The target was large ribosomal subunit protein uL5.

Target sequence: MAKNLRKEFKTKIAKDLMSTLGYKNQLEVPMLKKIVVNMGMGEAMSDSKYLDSGLNDMKTITGQKPLITRAKKSIATYKIREGGPVGCIVTLRGQRMYDFFSKLVNLVLPRLRDFKGVSPKSFDGRGSYNLGLKEQIVFPEIKYDKVDNVRGMDIAIVTTARTNKEGLELLKALGMPFRK

Starting minibinder sequence: MLELARQQVEYYEKRGMSESQVRWAKMYQLRFFRPVLDELTEEEREVYEKIKRAKTAEEALRYMKELLELYERGQ

Predicted structure:
């Protein structure tokens, strides 16, 4: 796993997928398009230090500055005003996307408590995959003894796959630890 | 990539390893050593095989730690 996953996909994995999926043209082979990471920070409304801390966690994990996500409508139950910060989001493409994916499948997912593999059924019907993490501390960049709040995140792995079957085969070939 | 394998062992030592994690937890270290099996000592190879056969969290973590310690000693 010292290899560059982006390079490995281009030189080997795409060709293997072409054979597995029965395609004749490499341009037909599905590939990763982007990875969207969303971190919810409901506590940010009560103290801006939590917003800053969450933004720093996201930047540390992804290597890219996140954008603040803001409420579109007031949510009285949680005392959230329209336009108030509710979390942050980053969209990873290119090399950063592949580096993040490699880290996710090789280091992060095996750390999850009671991990039995990810569900092969969490595709959205268009070949993109969604998963949630409950704690940012599963990332090796986060020092758990210095964590102020435990924060979860939702990860959307967007692909060019046309079907869930294509998406499944793509992510398997990239090393996704599917349960079965 | 030896450092990442060490970090994974340290993570499980501090947080614990559940029995359901065993299959996945050991896969990273097995993948790390697989390309260099011919370069391992007989003792290191023996521990590598014990990792492959380990079925409990306690066994898996013990042998994963042992292999890293042996390999680091020879570096």
């Amino acid at each position: 796993m010292a290899k560059n996953l982006r390079k490995e996909f281009k030189t080997k994995i795409a060709k293997d997928l072409m054979s597995t999926l029965g395609y004749k043209n490499q341009l037909e082979v599905p590939m990763l398009k982007k990875i969207v990471v969303n971190m919810g920070m409901g506590e940010a409304m009560s103290d801006s230090k939590y917003l800053d801390s969450g933004l720093n966690d996201m930047k540390t994990i992804t290597g890219q500055k996140p954008l603040i996500t803001r409420a579109k409508k007031s949510i009285a139950t949680y005392k959230i005003r329209e336009g108030g910060p509710v979390g942050c989001i980053v969209t990873l493409r290119g090399q950063r996307m592949y580096d993040f994916f490699s880290k996710l499948v090789n280091l992060v997912l095996p750390r999850l408590r009671d991990f039995k593999g990810v569900s092969p059924k969490s595709f959205d019907g268009r070949g993109s995959y969604n998963l949630g993490l409950k704690e940012q501390i599963v990332f090796p960049e986060i020092k758990y003894d210095k964590v102020d709040n435990v924060r979860g995140m939702d990860i959307a792995i967007v692909t060019t796959a046309r079907t869930n079957k294509e998406g499944l085969e793509l992510l398997k070939a990239l090393g996704m630890p599917f349960r079965k | 990539m030896l450092e990442l394998a060490r970090q994974q062992v340290e993570y499980y030592e501090k947080r614990g390893m559940s029995e359901s994690q065993v299959r996945w937890a050991k896969m990273y270290q097995l993948r790390f050593f697989r390309p260099v099996l011919d370069e391992l000592t007989e003792e290191e190879r023996e521990v590598y095989e014990k990792i492959k056969r380990a079925k409990t969290a306690e066994e898996a973590l013990r042998y994963m730690k042992e292999l890293l310690e042996l390999y680091e000693r020879g570096q």

All structures and binding changes came from computational predictions of each variant's interface, and none was measured.

Round 1 introduced Gln7→Met, Tyr11→Trp and Trp24→Glu into the binder, and predicted affinity decreased sharply. Binder Trp24 had rested against target Pro110, Phe115 and Pro177, while Tyr11 had hydrogen-bonded to the backbone of target Arg111. The variant could not be placed reliably. A carboxylate probably suited the nonpolar patch poorly, although the other substitutions may have contributed.

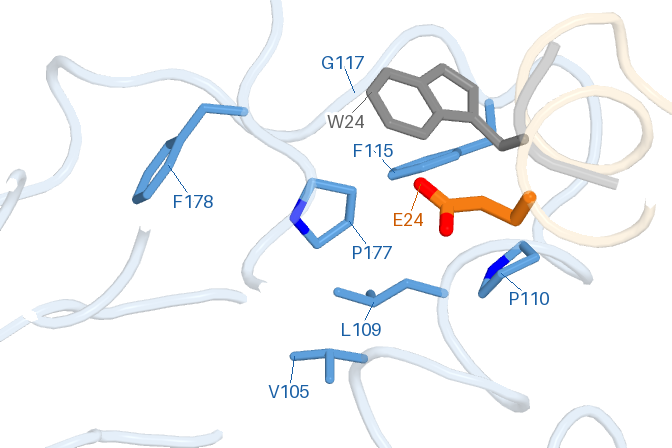
Trp24→Glu overlaid on the earlier pose, with the old side chain gray, the new one orange and target residues, including Pro110, Phe115 and Pro177, blue. These views use one predicted model apiece and draw its polar contacts as dashes; the text follows the consensus of the predictions, so the two can differ.

Round 2 applied Leu4→Gln, Tyr12→Leu and Ser20→Val to the starting design. Predicted affinity was much lower, and no dependable pose emerged. Binder Leu4 had touched target Leu107, and binder Tyr12 and Ser20 had hydrogen-bonded to the target backbone at Pro110 and Asp114, respectively. Removing both hydroxyls offered a plausible explanation.

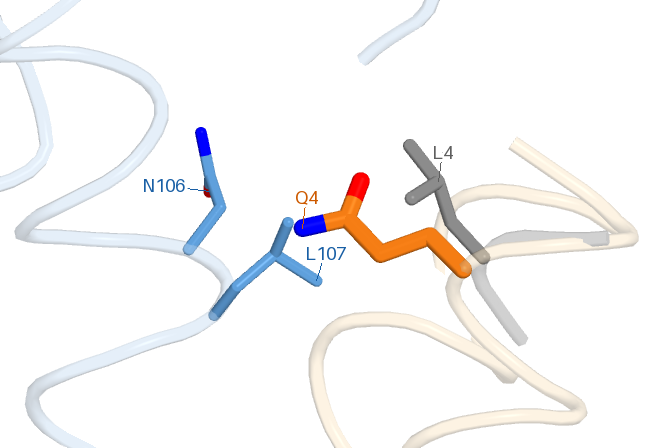
Leu4→Gln overlaid on the earlier pose beside target Asn106 and Leu107.

In round 3, Tyr12→Asp and Lys14→Met greatly decreased predicted affinity. Binder Lys14 had lain against target Tyr144, but the new contacts were too uncertain to read. Aspartate, short and negatively charged, seemed unlikely to reproduce the tyrosine's bond to the backbone of target Pro110.

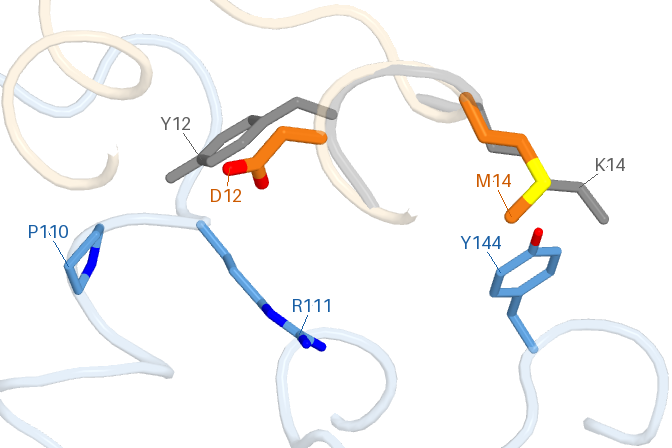
Tyr12→Asp and Lys14→Met on the earlier pose, with target Pro110, Arg111 and Tyr144.

Round 4 paired Tyr12→Asp with Arg31→Leu, and predicted affinity was again far below that of the start. Binder Arg31 had contacted target Met1, and the variant had no well-defined placement. The substitution shared with round 3 cast suspicion on Asp12, though it was not tested alone.

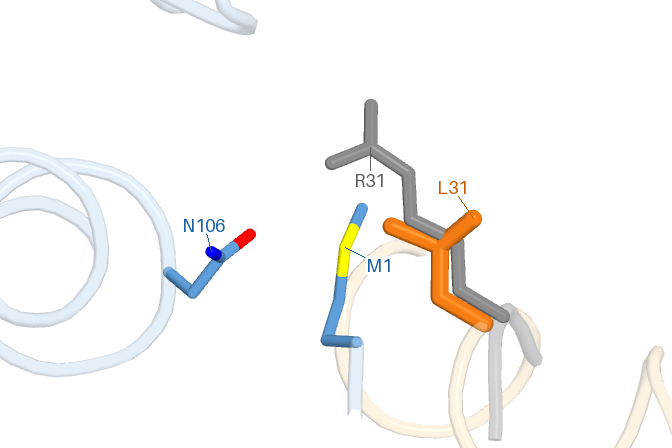
Arg31→Leu on the earlier pose, near target Met1 and Asn106.

Round 5 combined Leu2→Ile with Leu4→Gln. Predicted affinity increased, making this the running best. Binder position 2 had no stable contact before or after, and Gln4 lay against target Leu107 as leucine had. Elsewhere, binder Arg15, Ser18 and Ser20 gained hydrogen bonds to target Arg113, while Trp24 and Tyr28 lost some packing. The local contacts did not explain the increase, but it suggested that Gln4 alone had not caused the decrease in round 2.

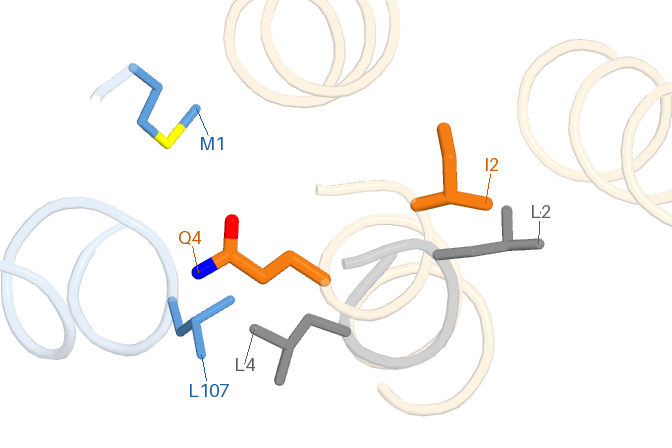
Leu4→Gln and Leu2→Ile with target Met1 and Leu107.

With Lys14→Leu and Gln21→Ser in round 6, predicted affinity was lower than that of the running best. Leu14 preserved the contact with target Tyr144. Binder Gln21 had hydrogen-bonded to the backbone of target Arg111 and Leu112, whereas serine bonded to that of Phe115, and the recently gained bonds to target Arg113 disappeared. Glutamine's longer reach may have held this target loop in a more favorable register.

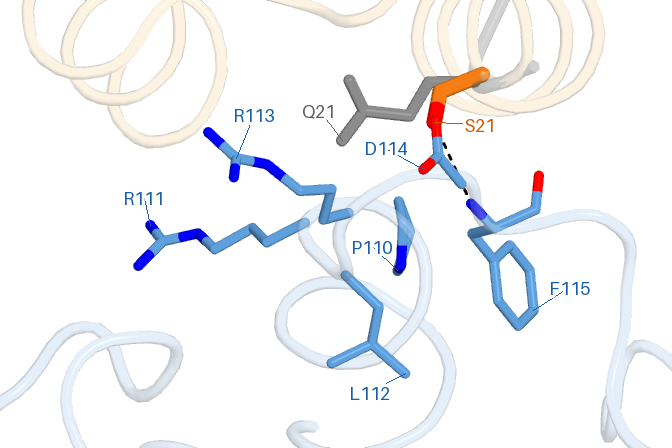
Gln21→Ser beside the target segment from Pro110 to Phe115.

Round 7 tested Tyr11→Arg and Tyr28→Phe, which lowered predicted affinity steeply and left the pose unresolved. Phenylalanine lacked the hydroxyl with which binder Tyr28 could bond to the backbone of target Val105. Arginine put a positive charge where a ring had leaned on target Arg111. Either change could have been responsible.

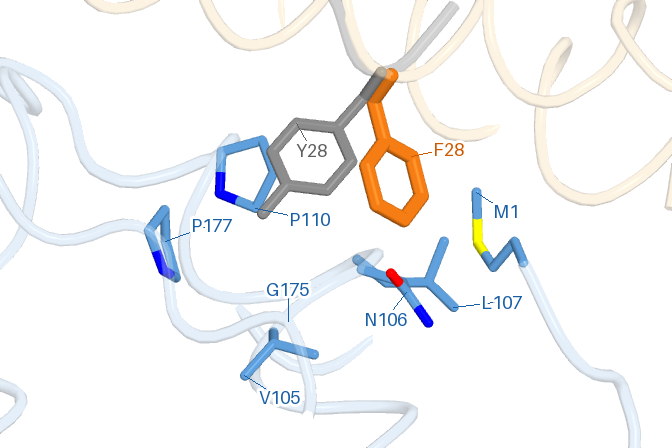
Tyr28→Phe on the earlier pose, near target Val105, Asn106 and Pro110.

Round 8 brought Gln8→Asn, Tyr28→Thr and Pro35→Arg. Predicted affinity was higher, and all three entered the running best. The binder shifted, with Asn8 keeping a hydrogen bond to target Arg111 but bonding to the target backbone at Asn106 instead of Leu107. The smaller Thr28 sat against target Asn106, so a tyrosine was evidently dispensable in this pose.

Where proline had made no lasting contact, binder Arg35 formed salt bridges with target Glu8 and Asp16 and hydrogen bonds with target Lys12 and Ala173. The binder's N-terminal end also engaged target Met1, Lys3 and Ser102, while binder Tyr12 lost its bond to target Pro110. Charge pairing plausibly favored the new arrangement, but no substitution was isolated.

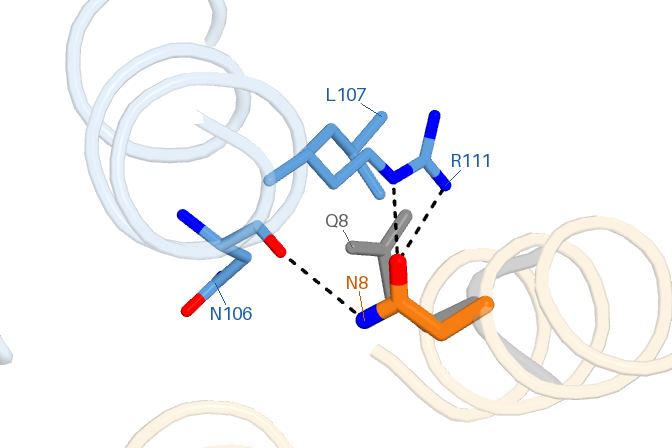
Gln8→Asn with target Asn106, Leu107 and Arg111, the old binder overlaid on the new pose.

Round 9 comprised Asn8→Gln, Tyr11→Phe and Arg34→Tyr, and predicted affinity decreased markedly. Phe11 still touched target Arg111, and binder position 34 had little contact in either form. Gln8 returned to the backbone of target Leu107, the pose moved, and the new N-terminal contacts were lost. One extra methylene at position 8 may therefore have pushed the binder toward its earlier register.

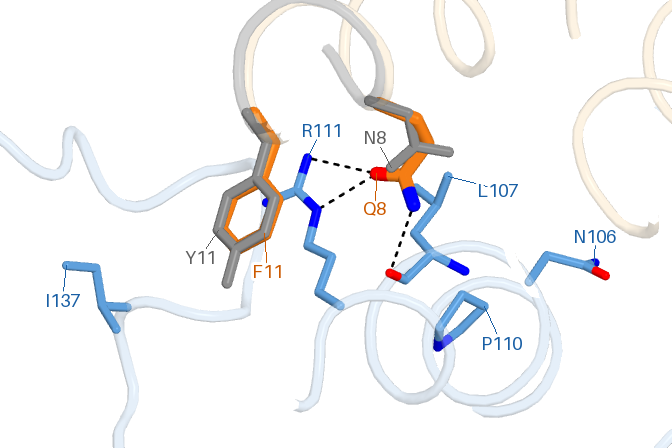
Asn8→Gln and Tyr11→Phe with target Asn106, Leu107 and Arg111, the old binder overlaid on the new pose.

Gln7→Met, Tyr11→Gln and Arg35→Trp followed in round 10, giving much lower predicted affinity and no trustworthy pose. Binder Gln7 and Tyr11 had rested on target Leu107 and Arg111, respectively. Tryptophan could not replace the salt bridges of Arg35, a likely cost that could not be separated from the other changes.

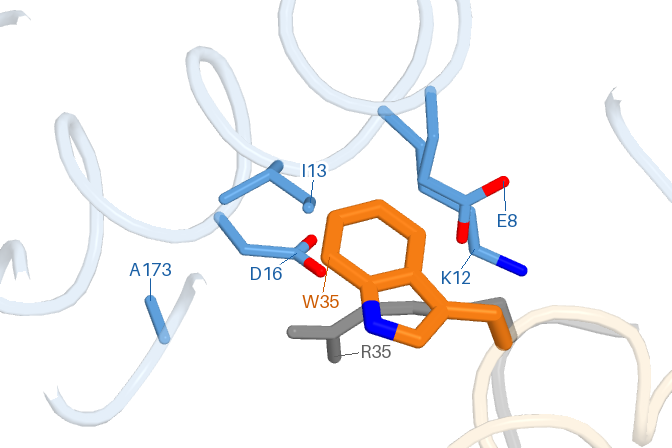
Arg35→Trp on the earlier pose, among target Glu8, Lys12, Ile13, Asp16 and Ala173.

Round 11 made the substitutions Ile2→Leu, Arg31→Lys and Phe33→Met. Predicted affinity fell far below that of the running best, and the binder's position became uncertain. Binder Ile2 and Phe33 had both touched target Met1, while Arg31 had hydrogen-bonded to target Asn106 and lain against Gly175. Because charge and nonpolar character were conserved, side-chain shape or hydrogen-bond geometry probably mattered at one or more of these sites.

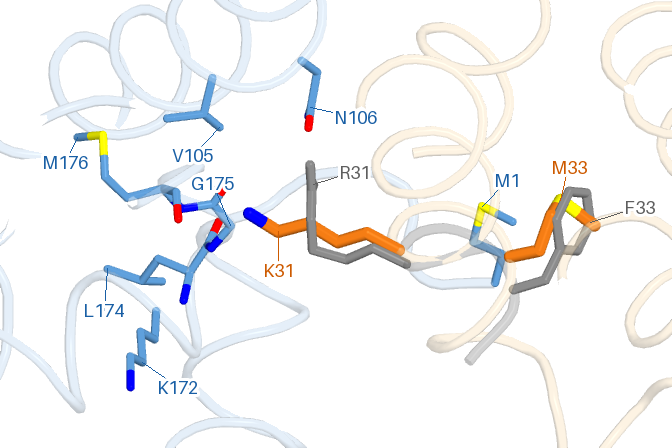
Arg31→Lys and Phe33→Met on the earlier pose, near target Met1, Asn106 and Gly175.

In round 12, Arg31→Gln, Arg34→Lys and Tyr71→Val produced a large decrease in predicted affinity, with no reliable complex. Binder Tyr71, on the fourth helix, had covered target Met1 and bonded to its backbone, roles that the short, nonpolar valine seemed ill suited to fill. Replacing binder Arg31 may also have hurt, whereas Arg34 had only grazed target Lys12.

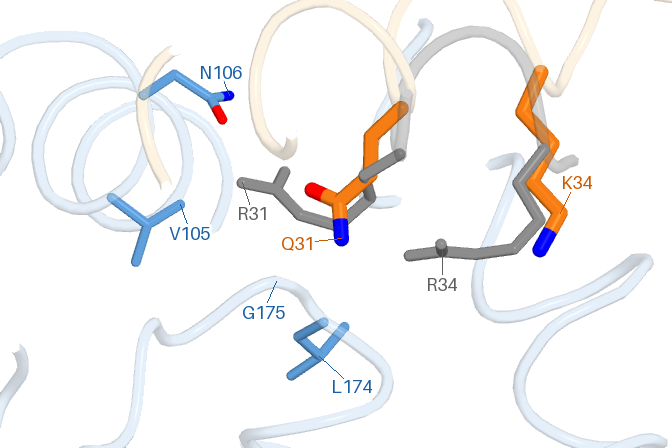
Arg31→Gln and Arg34→Lys with target Val105, Asn106, Leu174 and Gly175.

Round 13 introduced Met27→Glu and Ala60→Leu. Predicted affinity increased, and both were carried into the running best. Neither site, on the binder's second and fourth helices respectively, contacted the target consistently before or after. However, binder Ser20 gained packing and a hydrogen bond to the backbone at target Asp114, and binder Gln21 settled against target Arg111. The effect was presumably indirect, and the contacts did not reveal its cause.

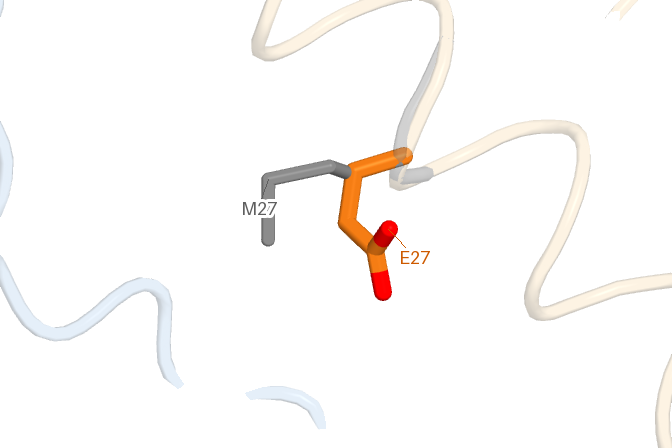
Met27→Glu, with no target residue near enough to be drawn.

Round 14 tried Tyr12→Phe and Arg15→Glu. Predicted affinity was essentially unchanged, so neither was kept. Phe12 leaned on target Arg111, which the tyrosine had only brushed, and binder position 15 remained without a persistent partner. The Tyr12 hydroxyl had apparently become expendable once the shift in round 8 removed its hydrogen bond.

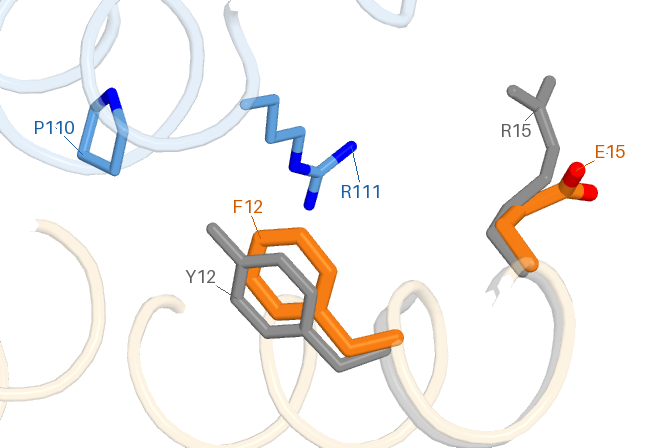
Tyr12→Phe and Arg15→Glu with target Pro110 and Arg111.

After Gln4→Met and Glu39→Gln in round 15, predicted affinity was far lower. Binder Gln4 had hydrogen-bonded to target Ser102 and Asn106. Methionine occupied the same site without those bonds, and binder Met1 lost its contacts with target Met1, Lys3 and Asn4. Since binder Glu39 had been peripheral, the missing amide at position 4 was the likelier cause.

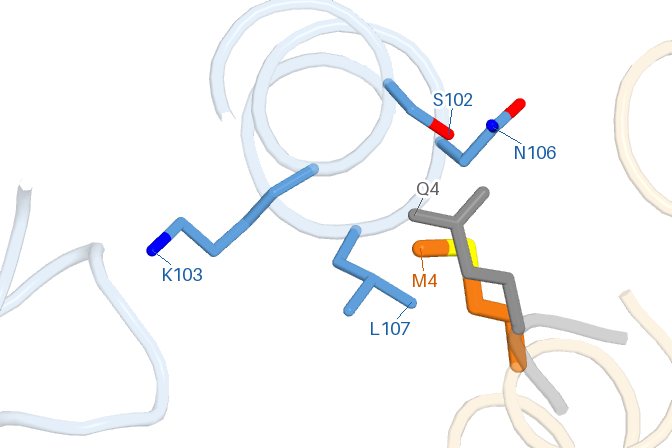
Gln4→Met beside target Ser102, Lys103, Asn106 and Leu107.

Round 16 combined Tyr12→Phe and Arg15→Glu with Arg23→Phe. Predicted affinity stayed about level, and the running best was retained. Phe12 again met target Arg111, while binder positions 15 and 23 made no stable contacts, consistent with their apparent tolerance of very different side chains.

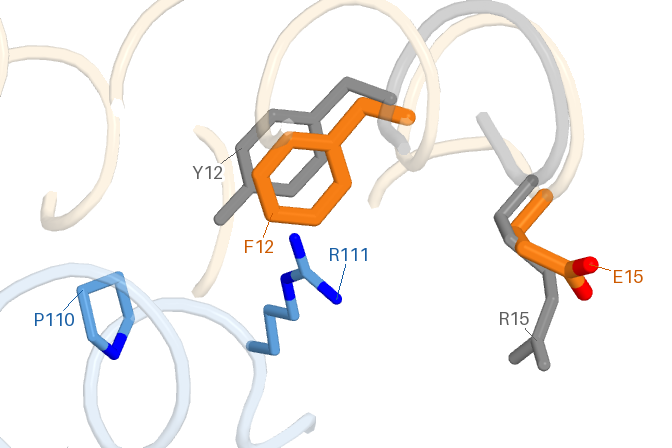
Tyr12→Phe and Arg15→Glu in the round 16 variant, beside target Pro110 and Arg111.

The best design overall came from round 13 and had far higher predicted affinity than the start, with a confidently modelled interface. It carried Leu2→Ile, Leu4→Gln, Gln8→Asn, Met27→Glu, Tyr28→Thr, Pro35→Arg and Ala60→Leu.

Final sequence: MIEQARQNVEYYEKRGMSESQVRWAKETQLRFFRRVLDELTEEEREVYEKIKRAKTAEELLRYMKELLELYERGQ

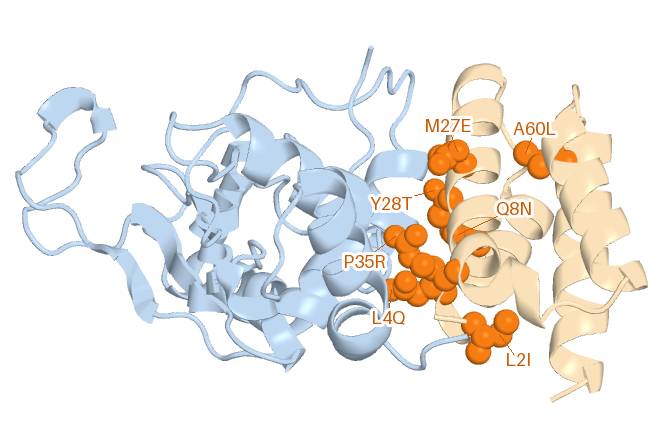
The final complex, with the target pale blue, the binder pale orange and side chains differing from the start as orange spheres.

Taken together, the predictions favored a first binder helix with amides of suitable length: Gln4 for target Ser102 and Asn106, and Asn8 for target Arg111 and the Asn106 backbone. Binder Tyr11 added a ring against target Arg111. On the second helix, they favored Ser20 and Gln21 bonding to the target backbone at Asp114 and Arg111, and a large aromatic, Trp24, on target Pro110, Phe115 and Pro177. Binder Thr28 and Arg31 met target Asn106, and Arg35 supplied a positive charge for target Glu8. Binder Ile2, Phe32, Phe33, Val36 and Tyr71 formed a largely nonpolar cradle for target Met1, while binder Met1 paired with the backbone of target Lys3.

The predictions disfavored variants with acidic residues at binder positions 12 or 24, a longer amide at 8, a shorter side chain at 21, methionine at 4, or replacements of Tyr11, Arg31, Arg35 or the residues cradling target Met1. Because substitutions were always made in groups, each of these single-position preferences remained an inference.